The surface of chorismate mutase that the binder came to cover had two parts. One was a loop in which aspartates flanked an isoleucine and a leucine. The other was a helix near the C-terminus, where hydrophobic side chains lay among glutamates and lysines. All structures and binding outcomes described here were predicted from models of the target with its binder, and none was measured.

Target sequence: MSSKKRLQTVRNSINEIDEQIIELMAKRTQLAPEIAKLKFSLDMDILDSSREKDVYAKTREISEKYGFDSEIAVKVMKILIEQNKELQIKQFEKLKSENTSTKSNIKSE

Starting design, a helical minibinder of 85 residues: SMSEEEEERRKREMLRVMRKLEELLDKVERSEDPVEELMELIRRYLLRLLSNFVYDEEERKVVKRLSNRAYDVFGDFERRQEAKQ

In silico complex, binder last:
Amino acid sequence: MSSKKRLQTVRNSINEIDEQIIELMAKRTQLAPEIAKLKFSLDMDILDSSREKDVYAKTREISEKYGFDSEIAVKVMKILIEQNKELQIKQFEKLKSENTSTKSNIKSE
Amino acid sequence: SMSEEEEERRKREMLRVMRKLEELLDKVERSEDPVEELMELIRRYLLRLLSNFVYDEEERKVVKRLSNRAYDVFGDFERRQEAKQ
């Protein structure tokens, strides 16, 4: 009814949306070590340029569907992808330390 | 929209990052007991290499080789740190 009461209602809605955004970003980020484990077992590189292009194309498509600025959405995804790569590097470090390469006459690459 | 000047600047920066990472890896591989600060620096340059550039086929082979060297160095360092306990 009053403008102050309407403002508070809008702010409460924003707070709820912010929580959902953070929760989804956390869920997405938690998959990075799992992806790294799979890439390591398949002898794949962390760098996958064709996959990244697909993610950005999908991001633009989804942004247009919802009427959201696609360039802003891509910037957010770039930040998340870089964070995910950092987590994947750390997972590879852990896997490499467990996979002793000093027995090279048994190991094939 | 990307100018030829911007592409050339990007390529020079890519080569600079590659050379620096290689230099750091050489230092660690020659060191008997590398320090954690050097490892963090390697990790930081590797992340830049994996995040900030688009590569042609030959450049991607270089990135793969440098990445694998870094992972081996990381694994050896972690094993040495465990052995000190």
């Amino acid at each position: 009814m009053s403008s102050k009461k309407r403002l508070q209602t809008v702010r409460n809605s924003i707070n709820e949306i912010d929580e959902q955004i953070i929760e989804l970003m956390a869920k997405r980020t938690q998959l990075a070590p799992e992806i790294a484990k799979l890439k390591f077992s398949l002898d794949m590189d962390i760098l996958d340029s064709s996959r990244e292009k697909d993610v950005y194309a999908k991001t633009r498509e989804i942004s247009e569907k919802y009427g959201f600025d696609s360039e802003i959405a891509v910037k957010v995804m770039k930040i998340l992808i870089e964070q995910n790569k950092e987590l994947q590097i750390k997972q590879f470090e852990k896997l490499k330390s467990e996979n002793t390469s000093t027995k090279s006459n048994i190991k094939s690459e | 929209s990307m100018s030829e000047e911007e592409e050339e600047r990007r390529k020079r920066e890519m080569l600079r990052v590659m050379r620096k990472l290689e230099e750091l890896l050489d230092k660690v591989e020659r060191s008997e007991d590398p320090v954690e600060e050097l490892m963090e620096l390697i990790r930081r340059y590797l992340l830049r290499l994996l995040s900030n550039f688009v590569y042609d086929e030959e450049e991607r082979k270089v990135v793969k080789r440098l990445s694998n060297r870094a992972y081996d160095v990381f694994g050896d360092f972690e094993r040495r740190q465990e052995a000190k306990q």

On the target, the loop ran from D43 to D48, and the helical face from E82 to S101. The starting design could not be placed reliably anywhere on the protein. Each mutant was built from, and compared with, the best design so far, called the baseline.

## Mutant 1: L46E/L50Y/Y55V/F74Y

L46E/L50Y/Y55V/F74Y was computed to be unfavorable. Leucines in the binder's second helix became an acid and a bulky aromatic, a loop tyrosine shrank to valine, and a ring in the third helix gained a hydroxyl. Neither design had a dependable placement, so no contact could explain the result. The starting design remained the baseline.

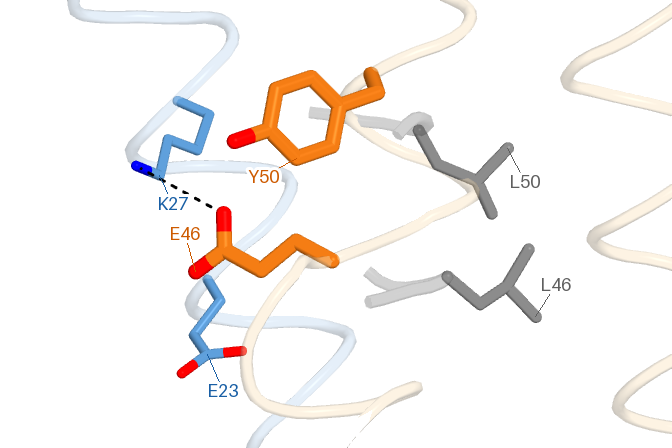
L50Y and L46E are shown with target E23 and K27, the old binder laid onto the new pose, with old side chains gray, new ones orange and target residues blue. Here and below, any dashes link polar atoms that lie close in one sampled model; a bond that most other predictions lack is treated as absent in the text.

## Mutant 2: Y55L

Y55L was expected to hurt and was dropped. Leucine kept this binder loop position hydrophobic while removing the ring and its hydroxyl. The binding mode stayed uncertain, leaving the cause unknown.

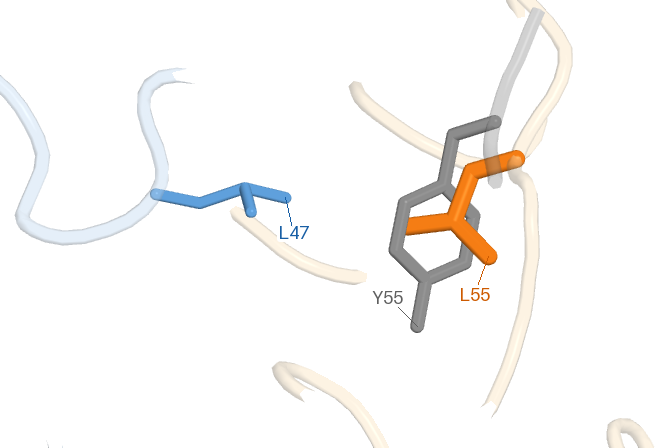
The binder edit Y55L is shown with target L47.

## Mutant 3: L47F/K64Y

The computed effect of L47F/K64Y was unfavorable. Aromatic rings on the binder's second and third helices offered more surface to bury, but no well-defined complex emerged, and neither edit was kept.

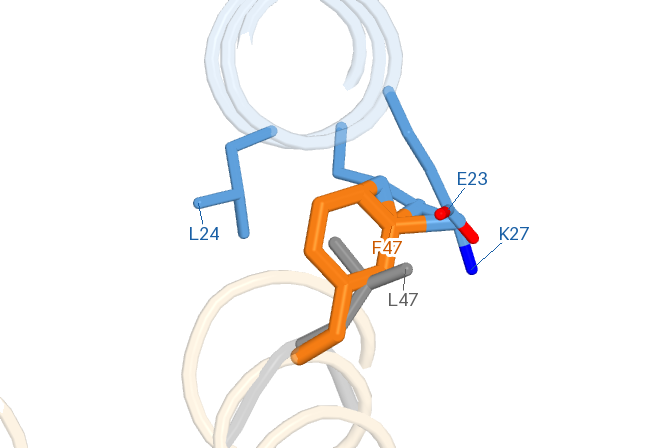
L47F is shown with target E23, L24 and K27, the old binder laid onto the new pose.

## Mutant 4: Y55L/F74L

Together, Y55L/F74L were expected to hurt. Leucines replaced aromatics in the binder's loop and third helix, with no trustworthy contacts before or after. Since Y55L had been unfavorable alone, this discarded pair said little about F74L itself.

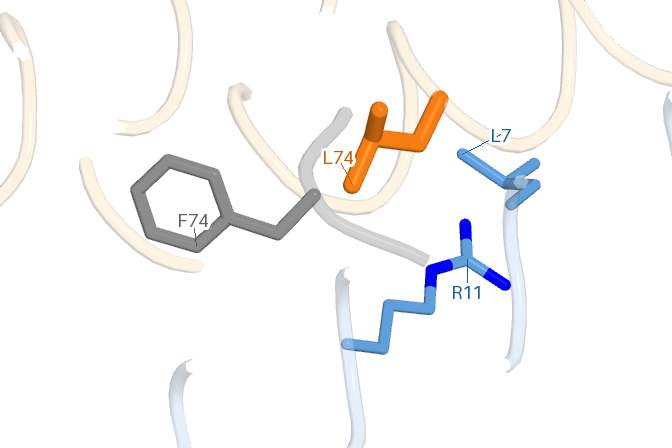
F74L is shown with target L7 and R11, the old binder laid onto the new pose.

## Mutant 5: S51W/F74K

S51W/F74K was computed to be unfavorable and was set aside. A small serine on the binder's second helix became tryptophan, while the third helix traded a hydrophobic ring for a positive charge. The binder's position remained unresolved, so neither edit could be singled out.

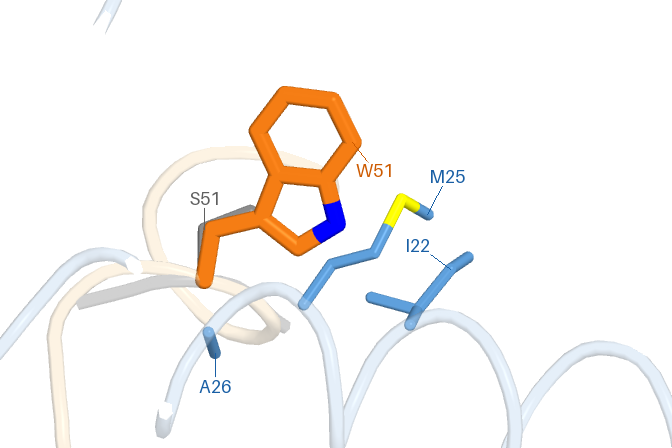
S51W is shown with target I22, M25 and A26, the old binder laid onto the new pose.

## Mutant 6: R43V/Y71G/E78D/R79E

R43V/Y71G/E78D/R79E was expected to hurt, so the baseline stood. The edits made the binder more negative and put glycine, which tends to destabilize helices, into its third helix. Either change might have mattered, but there was no reliable interface to examine.

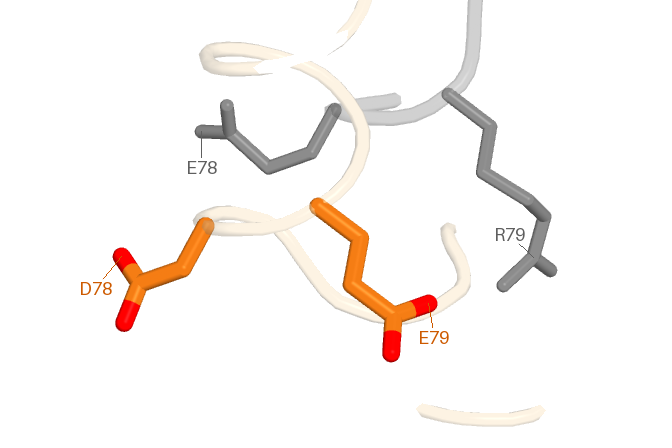
R79E and E78D are shown with the old binder laid onto the new pose and no target residue close enough to draw.

## Mutant 7: L50S/Y55F/V63F/G75R

For L50S/Y55F/V63F/G75R, the computed outcome was unfavorable. The binder lost a hydrophobic side chain from its second helix and a hydroxyl from the loop, and gained bulk and charge on its third helix. It still found no definite site, and the edits were discarded.

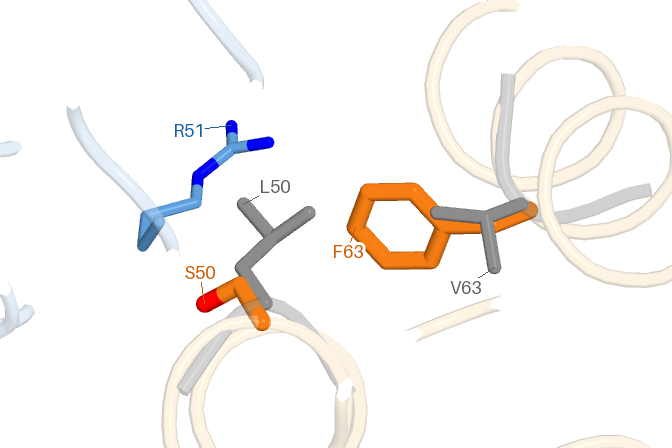
L50S and V63F are shown with target R51, the old binder laid onto the new pose.

## Mutant 8: K27E

K27E was computed to be roughly neutral. Reversing this charge on the binder's first helix left its placement unsettled, and the starting design stayed as the baseline.

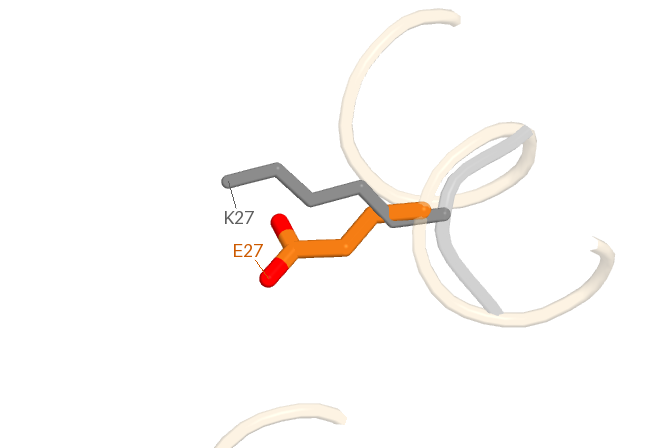
K27E is shown with no target residue close enough to draw.

## Mutant 9: F77Y/E78L

F77Y/E78L was expected to help and became the new baseline. The binder now had a credible position on the target. On its third helix, L78 rested against target E93 and S97, whereas Y77 made no consistent contact.

Leucine can pack against the methylene groups of a glutamate, and the edit may also have removed repulsion between binder E78 and target E93. That made E78L the more obvious explanation, although neither edit was tested alone.

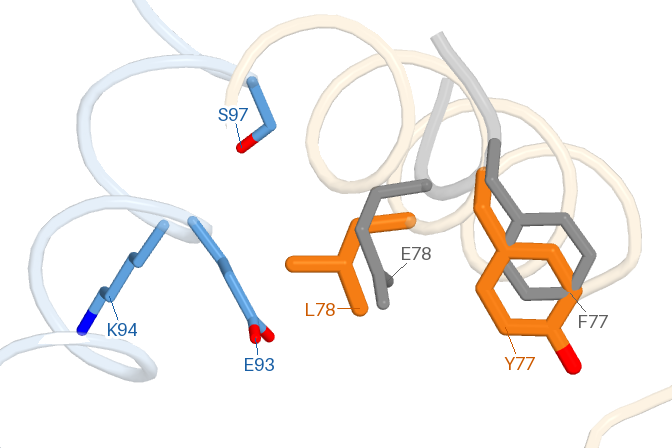
E78L and F77Y are shown with target E93, K94 and S97.

## Mutant 10: L46K

L46K was computed to be strongly unfavorable and was rejected. In the baseline, L46 on the binder's second helix lay against target I89; with lysine there, the complex lost its defined arrangement. A charge is costly to bury against isoleucine, which probably accounted for the loss. The result for mutant 1, which included L46E, was compatible with that reading.

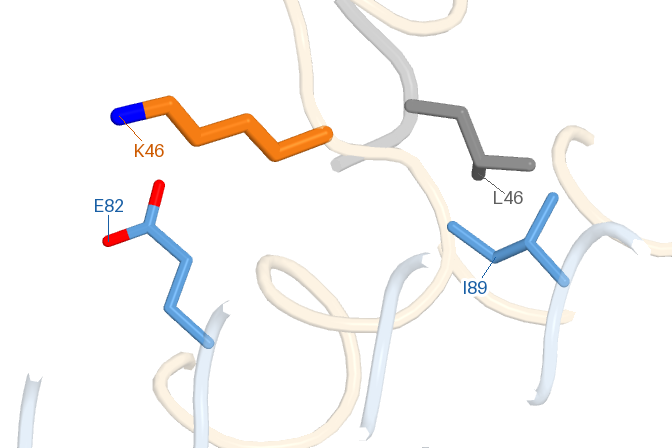
L46K is shown with target E82 and I89, the mutant laid onto the earlier design's pose.

## Mutant 11: L50A/V63E

L50A/V63E was expected to hurt badly. Binder L50 had bridged the two parts of the site, touching target I46 and I89, with a backbone hydrogen bond to target K85. Binder V63, on the third helix, had only grazed target L47.

The mutant could not be placed with confidence and was dropped. Alanine may have been too short to fill the space, or glutamate poorly suited to a neighboring leucine; the pair did not separate these possibilities.

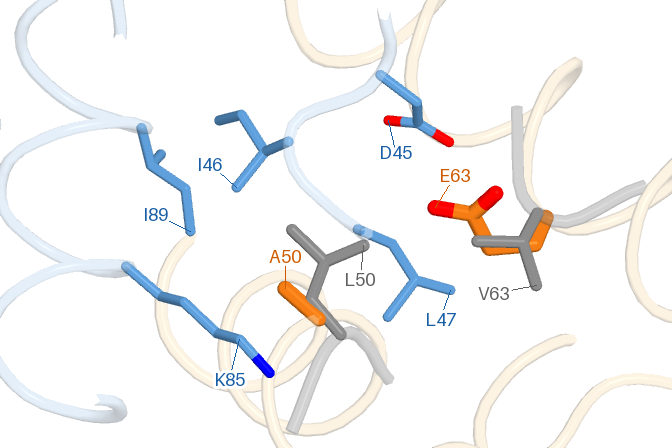
L50A and V63E are shown with target D45, I46, L47, K85 and I89, the mutant laid onto the earlier design's pose.

## Mutant 12: F74L

On its own, F74L was computed to be highly unfavorable. The binder's phenylalanine had leaned on target E93, and with leucine the binding mode became uncertain. This particular baseline may have depended on the ring's broad surface to hold its third helix against the target. F74 was retained.

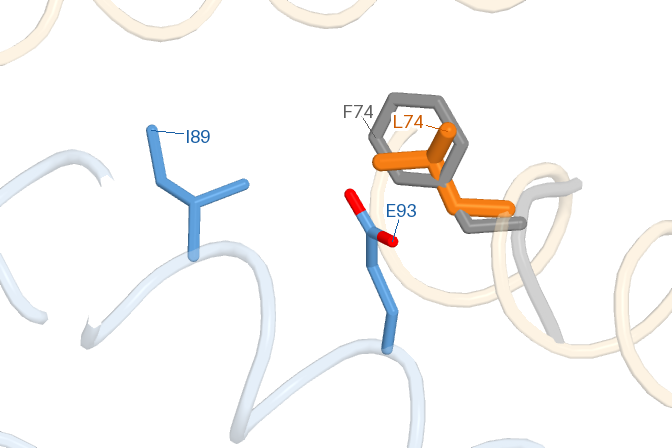
F74L is shown with target I89 and E93, the mutant laid onto the earlier design's pose.

## Mutant 13: R60E

R60E was computed to be favorable and was carried forward. On the binder's third helix, R60 had hydrogen bonded to the backbone of target L47, whereas E60 packed against that residue. Farther along, binder V63 settled more fully onto target L47, and binder S67 and Y71 gained hydrogen bonds to target D45.

Charge alone did not explain the gain, because the edit put an acid near an acidic loop. Replacing the long arginine may instead have let the helix sit more snugly.

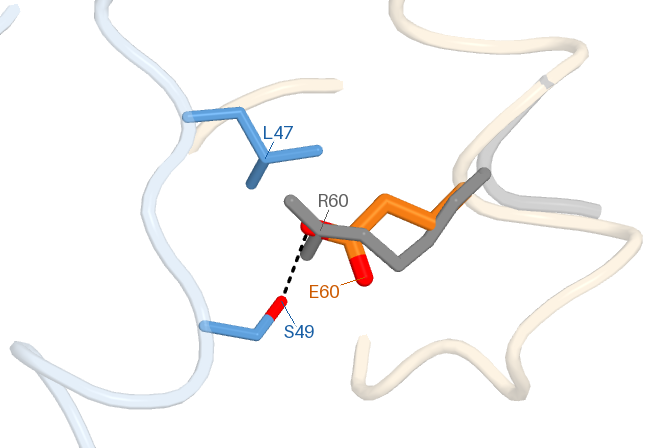
R60E is shown with target L47 and S49.

## Mutant 14: R43N/L50I

The pair R43N/L50I was expected to hurt severely and was not kept. On the binder's second helix, R43 had lain along target E93 and formed a salt bridge with it, while L50 touched target I46 and I89. No dependable complex remained after the edits.

Asparagine is short and neutral, so it cannot preserve a salt bridge. Isoleucine is hydrophobic like leucine but branches closer to the backbone, which can spoil a close fit. Either could have been responsible.

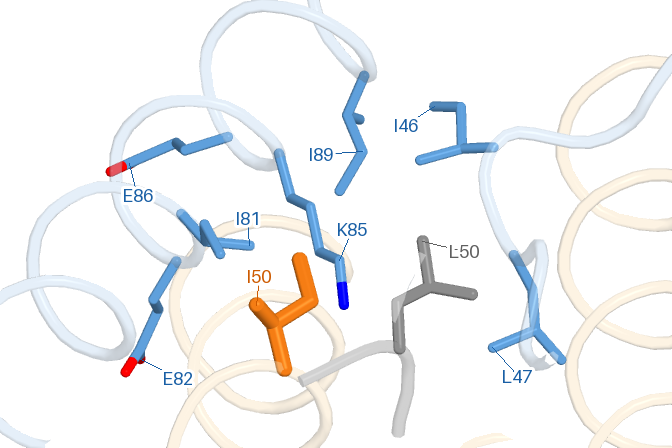
L50I is shown with target I46, L47, I81, E82, K85, E86 and I89, the mutant laid onto the earlier design's pose.

## Mutant 15: N52H/N68R/F74L/R79H

N52H/N68R/F74L/R79H was expected to help greatly, and all four edits entered the baseline. In the binder's loop, N52 had only brushed target E82, but H52 hydrogen bonded to it. On the third helix, N68 had scarcely reached target D45. The longer, positive R68 lay against D45, formed salt bridges with target D43 and D45, and hydrogen bonded to the D43 backbone, a natural match for this acidic loop.

Binder R79 had hydrogen bonded to the backbone of target K96 and S97. H79 kept contact with S97, including a backbone hydrogen bond, and extended the packing to target T100 and S101. Binder L74 still touched target E93 but lacked the contact with target I89 that F74 had made in the preceding baseline.

Elsewhere, binder E60 gained a hydrogen bond to the backbone of target S49. Binder S67 and Y71 lost theirs to target D45, and binder R43 stopped packing against target E93 while keeping its salt bridge.

No single edit could take the credit. F74L had been highly unfavorable alone, so its effect probably depended on context, with R60E or the new contacts perhaps compensating for the missing ring.

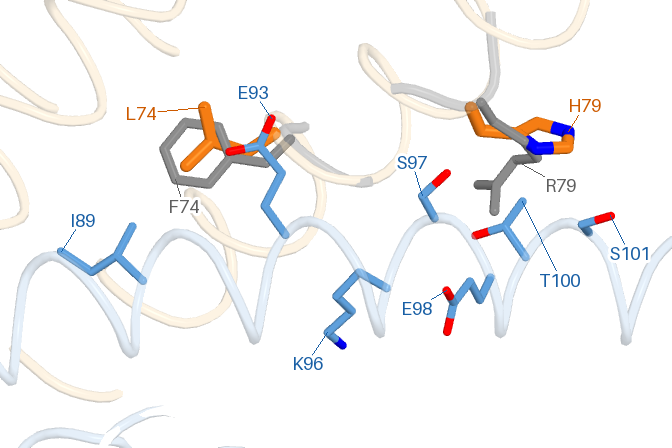
R79H and F74L are shown with target I89, E93, K96, S97, E98, T100 and S101.

## Mutant 16: R43T/L46F/L47V/H52R

R43T/L46F/L47V/H52R was computed to be very unfavorable, leaving the baseline unchanged. Every edited residue had touched the target helix. Binder R43 had paired with target E93, binder L46 had met target I89, binder L47 had nestled among target E82, K85, E86 and I89, and binder H52 had hydrogen bonded to target E82.

The mutant had no reliable placement. Losing the salt bridge while enlarging one leucine and shrinking its neighbor plausibly disrupted the fit, though the individual effects were unknown.

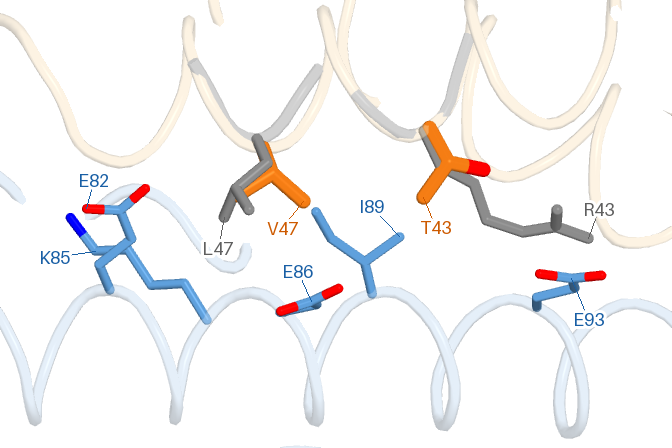
L47V and R43T are shown with target E82, K85, E86, I89 and E93, the mutant laid onto the earlier design's pose.

## The resulting design

Mutant 15 was the best design overall, with predicted binding far more favorable than at the start and a confidently modeled interface. It carried N52H/R60E/N68R/F74L/F77Y/E78L/R79H.

Final sequence: SMSEEEEERRKREMLRVMRKLEELLDKVERSEDPVEELMELIRRYLLRLLSHFVYDEEEEKVVKRLSRRAYDVLGDYLHRQEAKQ

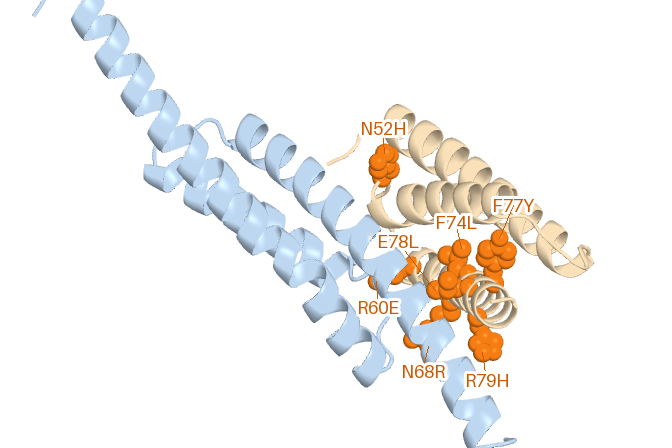
The whole final complex is shown with the target pale blue, the binder pale orange and side chains that differ from the start as orange spheres.

The predictions favored a hydrophobic center, with leucines at binder positions 46, 47 and 50 gathered around target I89, and L50 also reaching target I46. Beside it, binder Y55, E60, V63 and K64 covered target L47, with glutamate preferred to arginine at position 60. The aromatic binder Y71 spanned target I46, F92 and K96, while nonpolar side chains at binder positions 74 and 78 rested on target E93.

Around that center, the favored design supplied complementary charges and hydrogen bonds: binder R68 for target D43 and D45, binder R43 for target E93, binder D72 for target K96, and binder H52 and H79 for target E82 and S97, respectively.

The predictions argued against lysine at binder position 46, and against trimming the ring at 74 without supporting edits. They also disfavored combinations that replaced binder L47 or L50 or removed the positive charge at binder position 43, although those edits were never tested alone.